Side-chain changes in a minibinder against a Brevibacterium flavodoxin-like protein

We begin with a helical minibinder of 76 residues that rests its first helix, the end of its third helix and its tail against a flavodoxin-like domain-containing protein from a Brevibacterium species.

Here is the starting design: MLTRKEREEKLQAFVKEGRKIRKQFLADVRSSDSEEDADELYERFYDDLKELYISYFGDPNPEYLDQIYAVFFQPQ

And here is the target, possibly one domain of the full protein: MLSACAPESTPATTSSKPAASGGGGRRSSRTLLVYFSRPGENYSYGDREWIDIGHTERVAGFIEDELSCETHRIHAADPYPEEYDPTVARNSREAEADARPQIAGELPDLADYDTLILGSPVWGSQAPMIMRTFIESVDLTGLSLYPFVTYAVSGLSGVDDDYAQALPGTTVGEGLAIQGEESAEAAPAVREWLTSSGF

The predicted pose of the binder on its target:
């Protein structure tokens, strides 16, 4: 098992906050956590459940707790519906149109990082199309990318391969897949994944 | 009867192969300039997924449509 890093910052200044916050070892200060997450009405064991914090956001929280890394949440410029059925319909249209949904606000600057942890739900056996917008809008050449997903039934099943195909200049590690309904209990799996991934 | 772990492994393999079918379906929809009716593309997509399901799980049961929808059409 690879060594785990404790969350700890070692900035060049007098413990001021740099662009990369310090937790754990040196890798955590050069890591950016980016994710997209949709709260509201979500799939739950064959039914629907309203969640105030999206499953992907919950897993991202555990990663942030372990690494104390800088974190950026992706928001759609045109927010997804909170209702499940309209989201299904929109996801289908975006996939079929090969859409690049617009991201709200400024994108993070990757210049200070050599590692990206990239999270999303699984929508239709792939990452949501807004994740294509993100990876095409930033320069990931030379970075290591560690994907994670939250899913209902599909598992990881190739989202990491999709990123590797889209990003030939980026090293993509094996991803983490967490069942959404179990996201609240994901801390041990996150810890194990971060350790095995060299964090 | 399969164990829970064996069912999960079969499901992941089905998903992985079904993704290839879905990628082809999406490519066909995106490149179509009216050579093929959208209804025909969807029908072929469902037929291919059904055949794949049978290859992993045997004769379809009432839940196969739900599993196909949950994997290939629904946000999760």
């Amino acid at each position: 098992m690879l060594s785990a890093c404790a969350p700890e910052s070692t900035p060049a200044t007098t413990s001021s906050k740099p662009a990369a916050s310090g937790g754990g070892g040196r890798r955590s200060s050069r890591t950016l956590l980016v994710y997209f997450s949709r709260p509201g009405e979500n799939y739950s064991y064959g039914d629907r459940e309203w969640i105030d914090i999206g499953h992907t956001e919950r897993v991202a929280g555990f990663i942030e707790d372990e690494l104390s890394c800088e974190t950026h949440r992706i928001h759609a410029a045109d927010p997804y519906p909170e209702e499940y059925d309209p989201t299904v319909a929109r996801n289908s249209r975006e996939a079929e149109a090969d859409a690049r949904p617009q991201i709200a606000g400024e994108l993070p600057d990757l210049a200070d990082y050599d590692t990206l942890i990239l999270g999303s739900p699984v929508w239709g056996s792939q990452a949501p199309m807004i994740m294509r917008t993100f990876i095409e809008s930033v320069d990931l050449t030379g970075l290591s990318l560690y994907p994670f997903v939250t899913y209902a039934v599909s598992g990881l099943s190739g989202v990491d391969d999709d990123y590797a195909q889209a990003l030939p200049g980026t090293t993509v590690g094996e991803g983490l897949a967490i069942q959404g309904e179990e996201s609240a209990e994901a801390a041990p799996a996150v810890r194990e994944w971060l350790t095995s991934s060299g964090f | 009867m399969l164990t829970r772990k064996e069912r999960e492994e079969k499901l992941q393999a089905f998903v992985k192969e079904g993704r290839k079918i879905r990628k082809q379906f999406l490519a066909d929809v995106r490149s179509s300039d009216s050579e093929e009716d959208a209804d025909e593309l969807y029908e072929r997509f469902y037929d291919d997924l059904k055949e794949l399901y049978i290859s992993y799980f045997g004769d379809p049961n009432p839940e196969y449509l739900d599993q196909i929808y949950a994997v290939f059409f629904q946000p999760q």

Along the binder's first helix, R19 and K23 form salt bridges with target D162, R22 hydrogen bonds to target G124 and Q126, and R30 pairs with target D98. Further along, binder V71, Q74 and Q76 bond backbone to backbone with target loop residues S125, G124 and V122, respectively, while binder P75 lies against target Y84 and W123.

Every structure and outcome we discuss is a prediction, with no affinity measurement behind it. Each design is made from the best design so far and compared with it.

1. We start with V71Y, in the third helix. The valine lies against target V153, and its backbone bonds to that of target S125. Predicted binding is greatly reduced. The tyrosine touches target V153 and S154, but the backbone bond is gone, which suggests that the ring is too bulky to let the chains meet. We keep the valine.

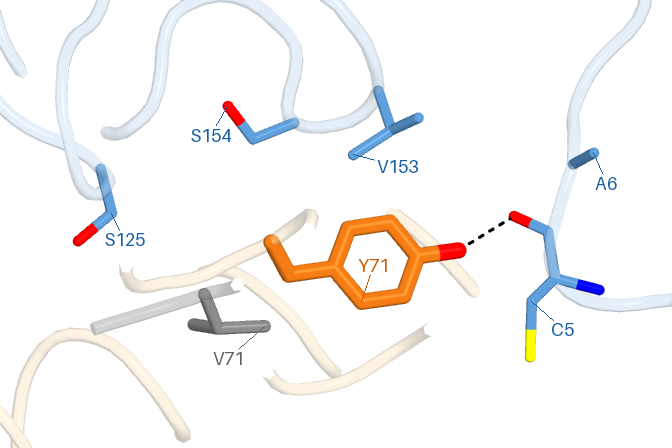
Binder change V71Y near target S125, V153 and S154, with the old side chain in gray, the new one in orange and target residues in blue. Here and below, any dashes link polar atoms that lie close in one sampled model; the discussion ignores those that don't recur across predictions.

2. Next is R22K, in the first helix, where the arginine rests on target G124 and hydrogen bonds to its backbone and to target Q126. The change is predicted to be harmless, though it offers no advantage, so R22 stays. Lysine keeps only the bond to G124. Apparently a flexible, positive side chain can do without the Q126 bond.

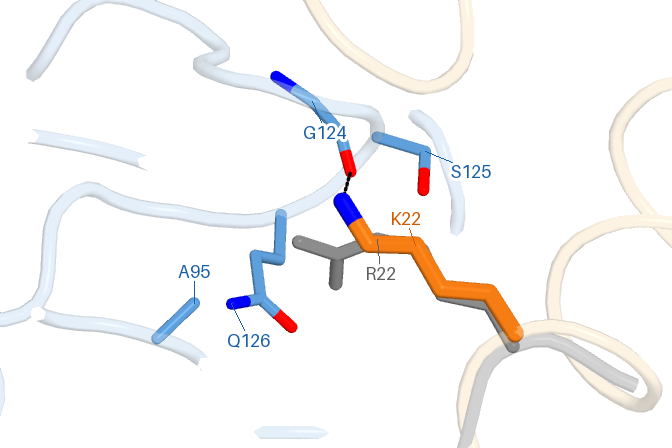
Binder change R22K beside target G124, S125 and Q126.

3. R22Y/L26I replaces that same arginine, along with the leucine a turn away that touches target A95 and E96. This design comes out behind in the prediction and is dropped. The tyrosine still bonds to target G124 and the isoleucine keeps the leucine's partners, but binder V71 loses its backbone bond to target S125. The ring now presses on S125 and may disturb that pairing, although either change could be responsible.

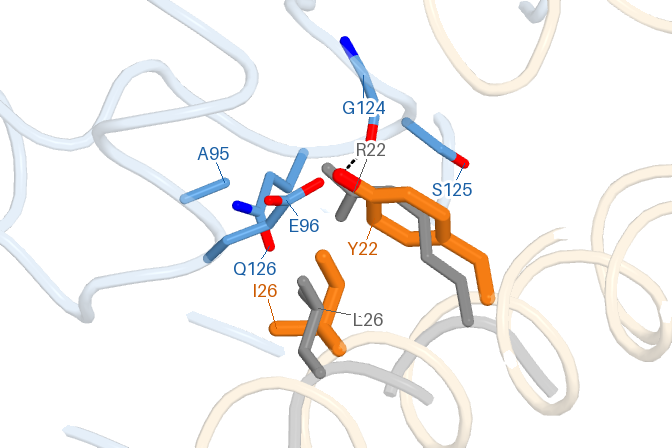
Binder changes R22Y/L26I with target A95, E96, G124, S125 and Q126.

4. Now take Q67L, at a third-helix glutamine that has no lasting contact with the target. Predicted affinity increases, and we carry the change forward. The leucine makes no lasting contact either, while binder Y42 gains packing against target E96. Leucine favors helices and might steady this one, but the contacts do not really explain the gain.

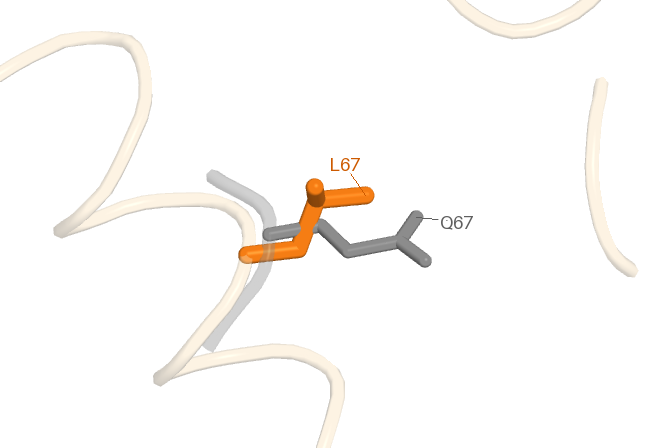
Binder change Q67L, with no target residue near enough to be drawn.

5. F72Y adds a hydroxyl to a third-helix ring that leans on target S125. The result is a predicted loss, so the phenylalanine remains. Tyrosine leans on the same serine, leaving no clue in the contacts. Perhaps the polar hydroxyl is costly to accommodate here.

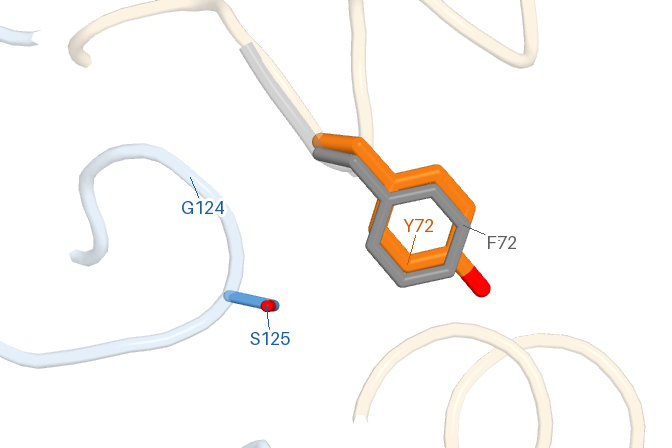
Binder change F72Y next to target G124 and S125.

6. F25R/Q74K changes a first-helix phenylalanine, which now touches target E96, and a tail glutamine, which touches target Y43, hydrogen bonds to target Y84 and pairs its backbone with target G124. Together they are predicted to be harmful, and neither is kept. The arginine finds no stable partner, despite the glutamate nearby. The lysine holds the backbone pairing but gives up Y43 and the hydrogen bond to Y84. Lost contact at either site could account for the outcome.

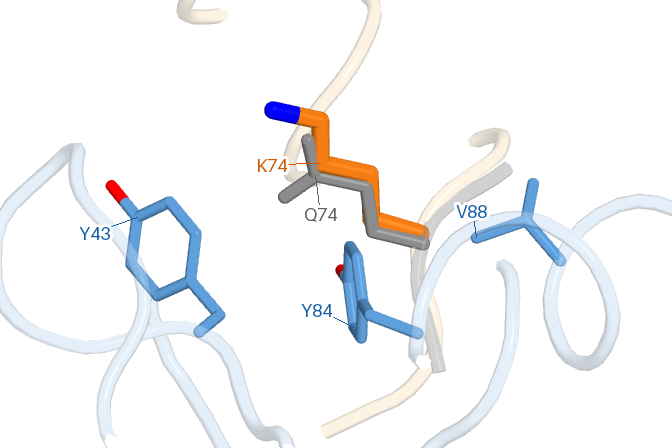
Binder change Q74K among target Y43, Y84 and V88.

7. Also in the tail, P75I replaces the proline that sits against target Y84, T87, V88 and W123. Predicted binding is improved, and P75I joins Q67L in the best design so far. Isoleucine keeps those neighbors and reaches target N91, and its backbone hydrogen bonds to Y84. A branched hydrophobic side chain probably fills this largely nonpolar patch more fully than the compact proline ring.

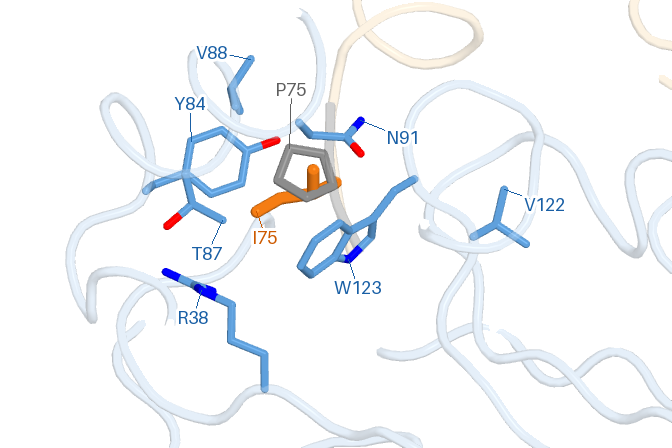
Binder change P75I with target Y84, T87, V88, N91 and W123.

8. We return to the first helix for R19Y. The arginine runs along target S125, S157 and G158, bonds to the backbones of both serines, and forms a salt bridge with target D162. Predicted affinity decreases sharply, and we retain R19. Tyrosine preserves the packing and the S157 bond, but loses the S125 bond and the salt bridge. Covering this surface seems a poor substitute for arginine's charge and hydrogen bond donors.

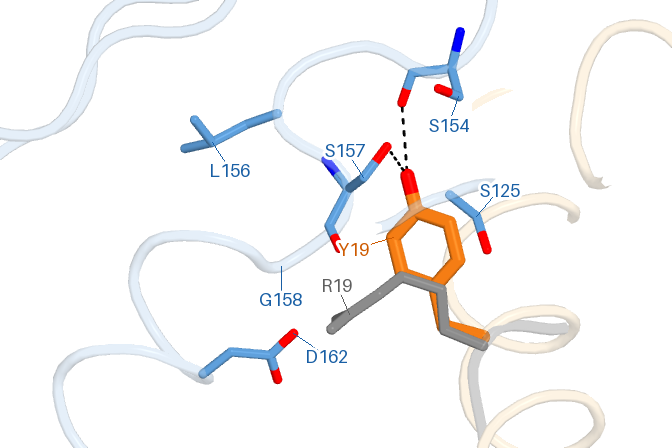
Binder change R19Y facing target S125, S157, G158 and D162.

9. R19A/Q76M trims that arginine and replaces the terminal glutamine, which at this stage bonds to target H55, E181 and the V122 backbone and lies along target T150 to A152. Predicted binding is reduced, and the pair is set aside. Alanine only grazes target S125, while methionine packs broadly, including on target Y43 and G180, without the glutamine's hydrogen bonds. Missing polar bonds are the likely cost. The loss is smaller than with R19Y, but we cannot tell whether alanine is less disruptive or methionine compensates.

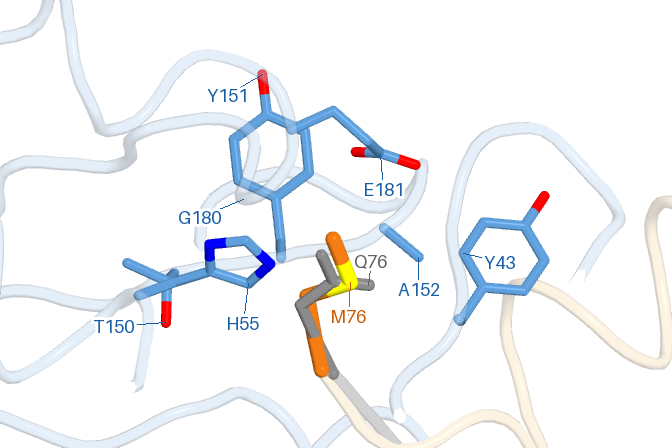
Binder change Q76M with target Y43, H55, T150, Y151, A152, G180 and E181.

10. With R19L, a medium-sized hydrophobic residue takes over from the arginine that links target D162 and the S125 and S157 backbones. We get a large predicted loss, so arginine stays. Leucine touches both serines but has neither hydrogen bonds nor the salt bridge, and binder V15 and F72 lose packing too. As with the other replacements, the likely problem is the absence of arginine's charged tip.

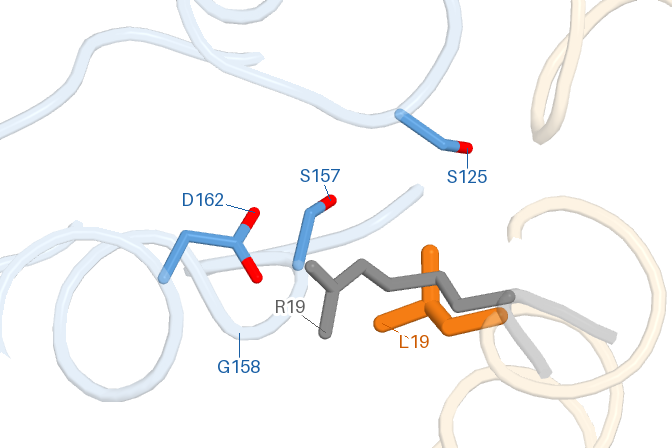
Binder change R19L near target S125, S157, G158 and D162.

11. F73H alters a ring at the end of the third helix that only brushes target V88, S92 and G124. It comes out behind in the prediction and is not adopted. Histidine brushes the same residues, so the local contacts offer no explanation. One possibility is that this position prefers a nonpolar side chain.

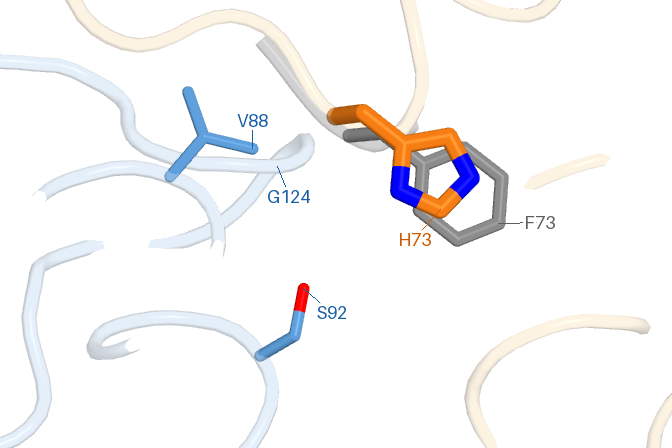
Binder change F73H with target V88, S92 and G124.

12. In L11Y/R22H, both changes fall in the first helix. The leucine is just within reach of target V153, and the arginine bonds to target G124 and Q126. Predicted affinity decreases, and we keep neither. Tyrosine gains a bond to the V153 backbone, histidine keeps G124 while trading Q126 for target S125, and binder V15 slips off target S157. Since lysine managed without Q126, a ring at position 22 may be the trouble, but the tyrosine could equally be at fault.

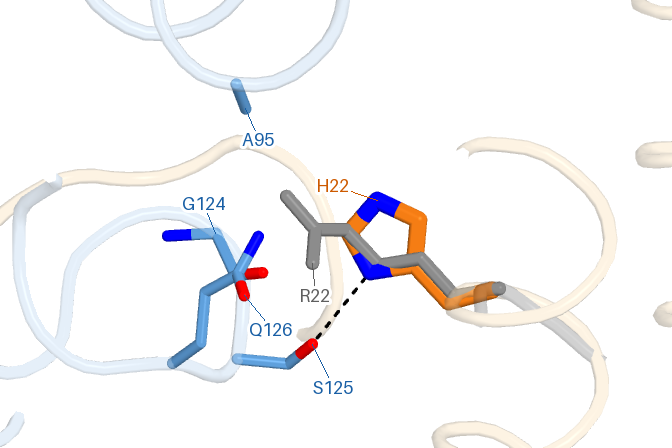
Binder change R22H beside target G124, S125 and Q126.

13. Consider F73I/Q74Y. The phenylalanine skims target V88, S92 and G124, and the glutamine lies against target Y43 and Y84, its backbone paired with G124. This design comes out ahead in the prediction and becomes the best design so far. Isoleucine still makes only glancing contact, whereas tyrosine retains the glutamine's contacts and adds V88. An aromatic ring plausibly suits a patch of tyrosines and valine, though we cannot divide the credit between the changes.

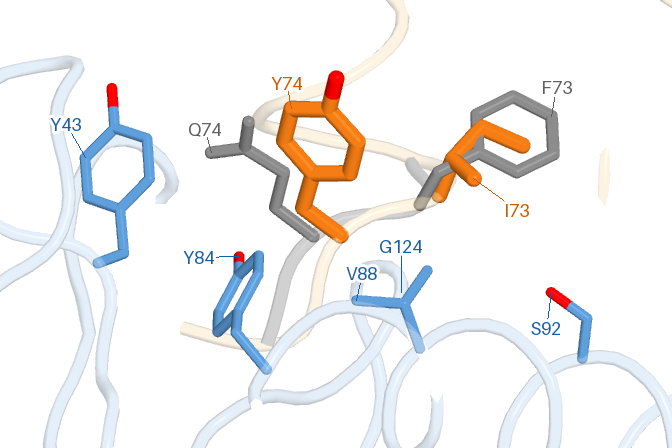
Binder changes F73I/Q74Y with target Y43, Y84, V88, S92 and G124.

14. V71E puts a negative charge where the valine touches target V153 and S154 and pairs its backbone with target S125. It is predicted to be very harmful, and valine remains. Glutamate gains a hydrogen bond to S154, but the backbone pairing disappears, and binder R19 and F72 stop packing against S125. Tyrosine broke the same pairing, so this spot probably needs a compact side chain.

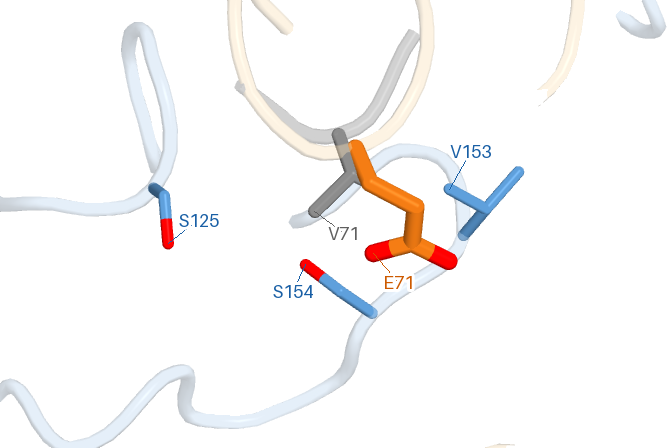
Binder change V71E next to target S125, V153 and S154.

15. I75V shortens the tail isoleucine, which now contacts target R38, Y84, T87, V88, N91 and W123. Predicted binding is essentially unchanged, and we stay with isoleucine. Valine lets go of R38 but keeps the rest, including the backbone bond to Y84. The smaller branched side chain seems to cover what matters.

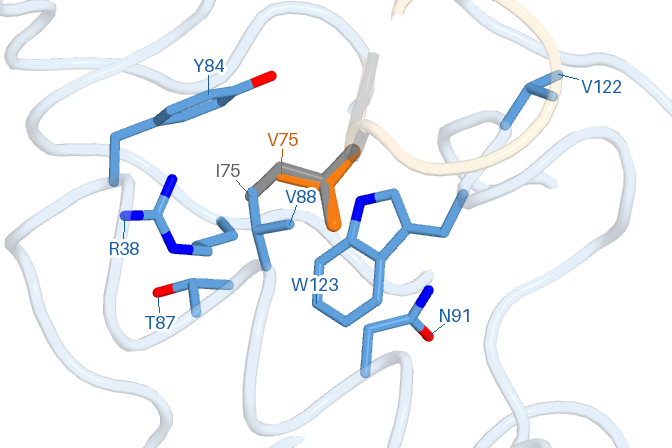
Binder change I75V among target R38, Y84, T87, V88, N91 and W123.

16. I73N/I75P puts an amide where isoleucine lightly touches target V88, N91, S92 and G124, and restores proline on the patch around target Y84 and W123. The outcome is a predicted loss, and both isoleucines stay. Asparagine makes little contact, and proline keeps the backbone bond to Y84 but misses target R38 and N91. Valine did without R38, which makes N91 the likelier cost. Polarity at position 73 may also contribute, as we suspected with histidine.

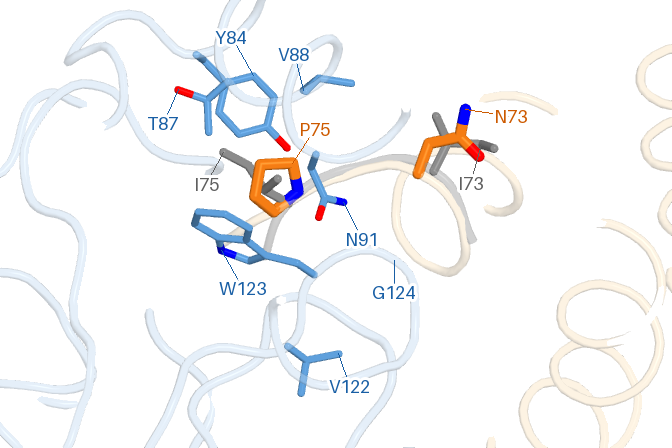
Binder changes I73N/I75P with target Y84, T87, V88, N91, W123 and G124.

The best design overall is design 13, which carries Q67L/F73I/Q74Y/P75I. Its predicted binding is greatly improved over the start, and its interface is modelled with confidence.

Here is its sequence: MLTRKEREEKLQAFVKEGRKIRKQFLADVRSSDSEEDADELYERFYDDLKELYISYFGDPNPEYLDLIYAVFIYIQ

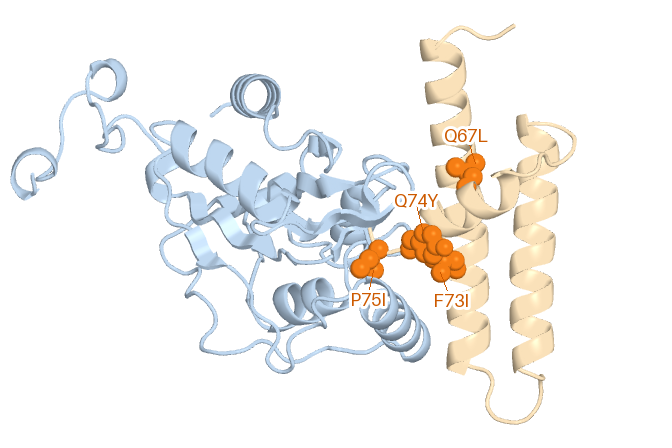
The whole final complex, with the target in pale blue, the binder in pale orange and the side chains of Q67L/F73I/Q74Y/P75I as orange spheres.

So what does this target want from a binder? In the first helix, the predictions strongly favor arginine at position 19, reaching target D162 and the nearby loop backbones. They accept arginine or lysine at position 22, against target G124. Binder K23 and R30 supply further salt bridges, although neither was varied.

In the third helix and tail, the predictions favor a compact valine at binder position 71, its backbone paired with target S125, and phenylalanine at 72. They favor isoleucine or valine at 75, on the patch around target Y84, V88 and W123, and isoleucine at 73 together with tyrosine at 74. Glutamine at 76 finishes the tail with hydrogen bonds, though it was never changed alone. Leucine at 67 is predicted to help without any lasting contact.

Above all, the predictions argue against removing R19 or placing a bulky or acidic residue at binder position 71. They also disfavor tyrosine at 72, polar residues at 73 and, less certainly, rings at 22. A new contact is not enough in these models when it comes at the expense of the R19 network or the backbone pairing with target S125.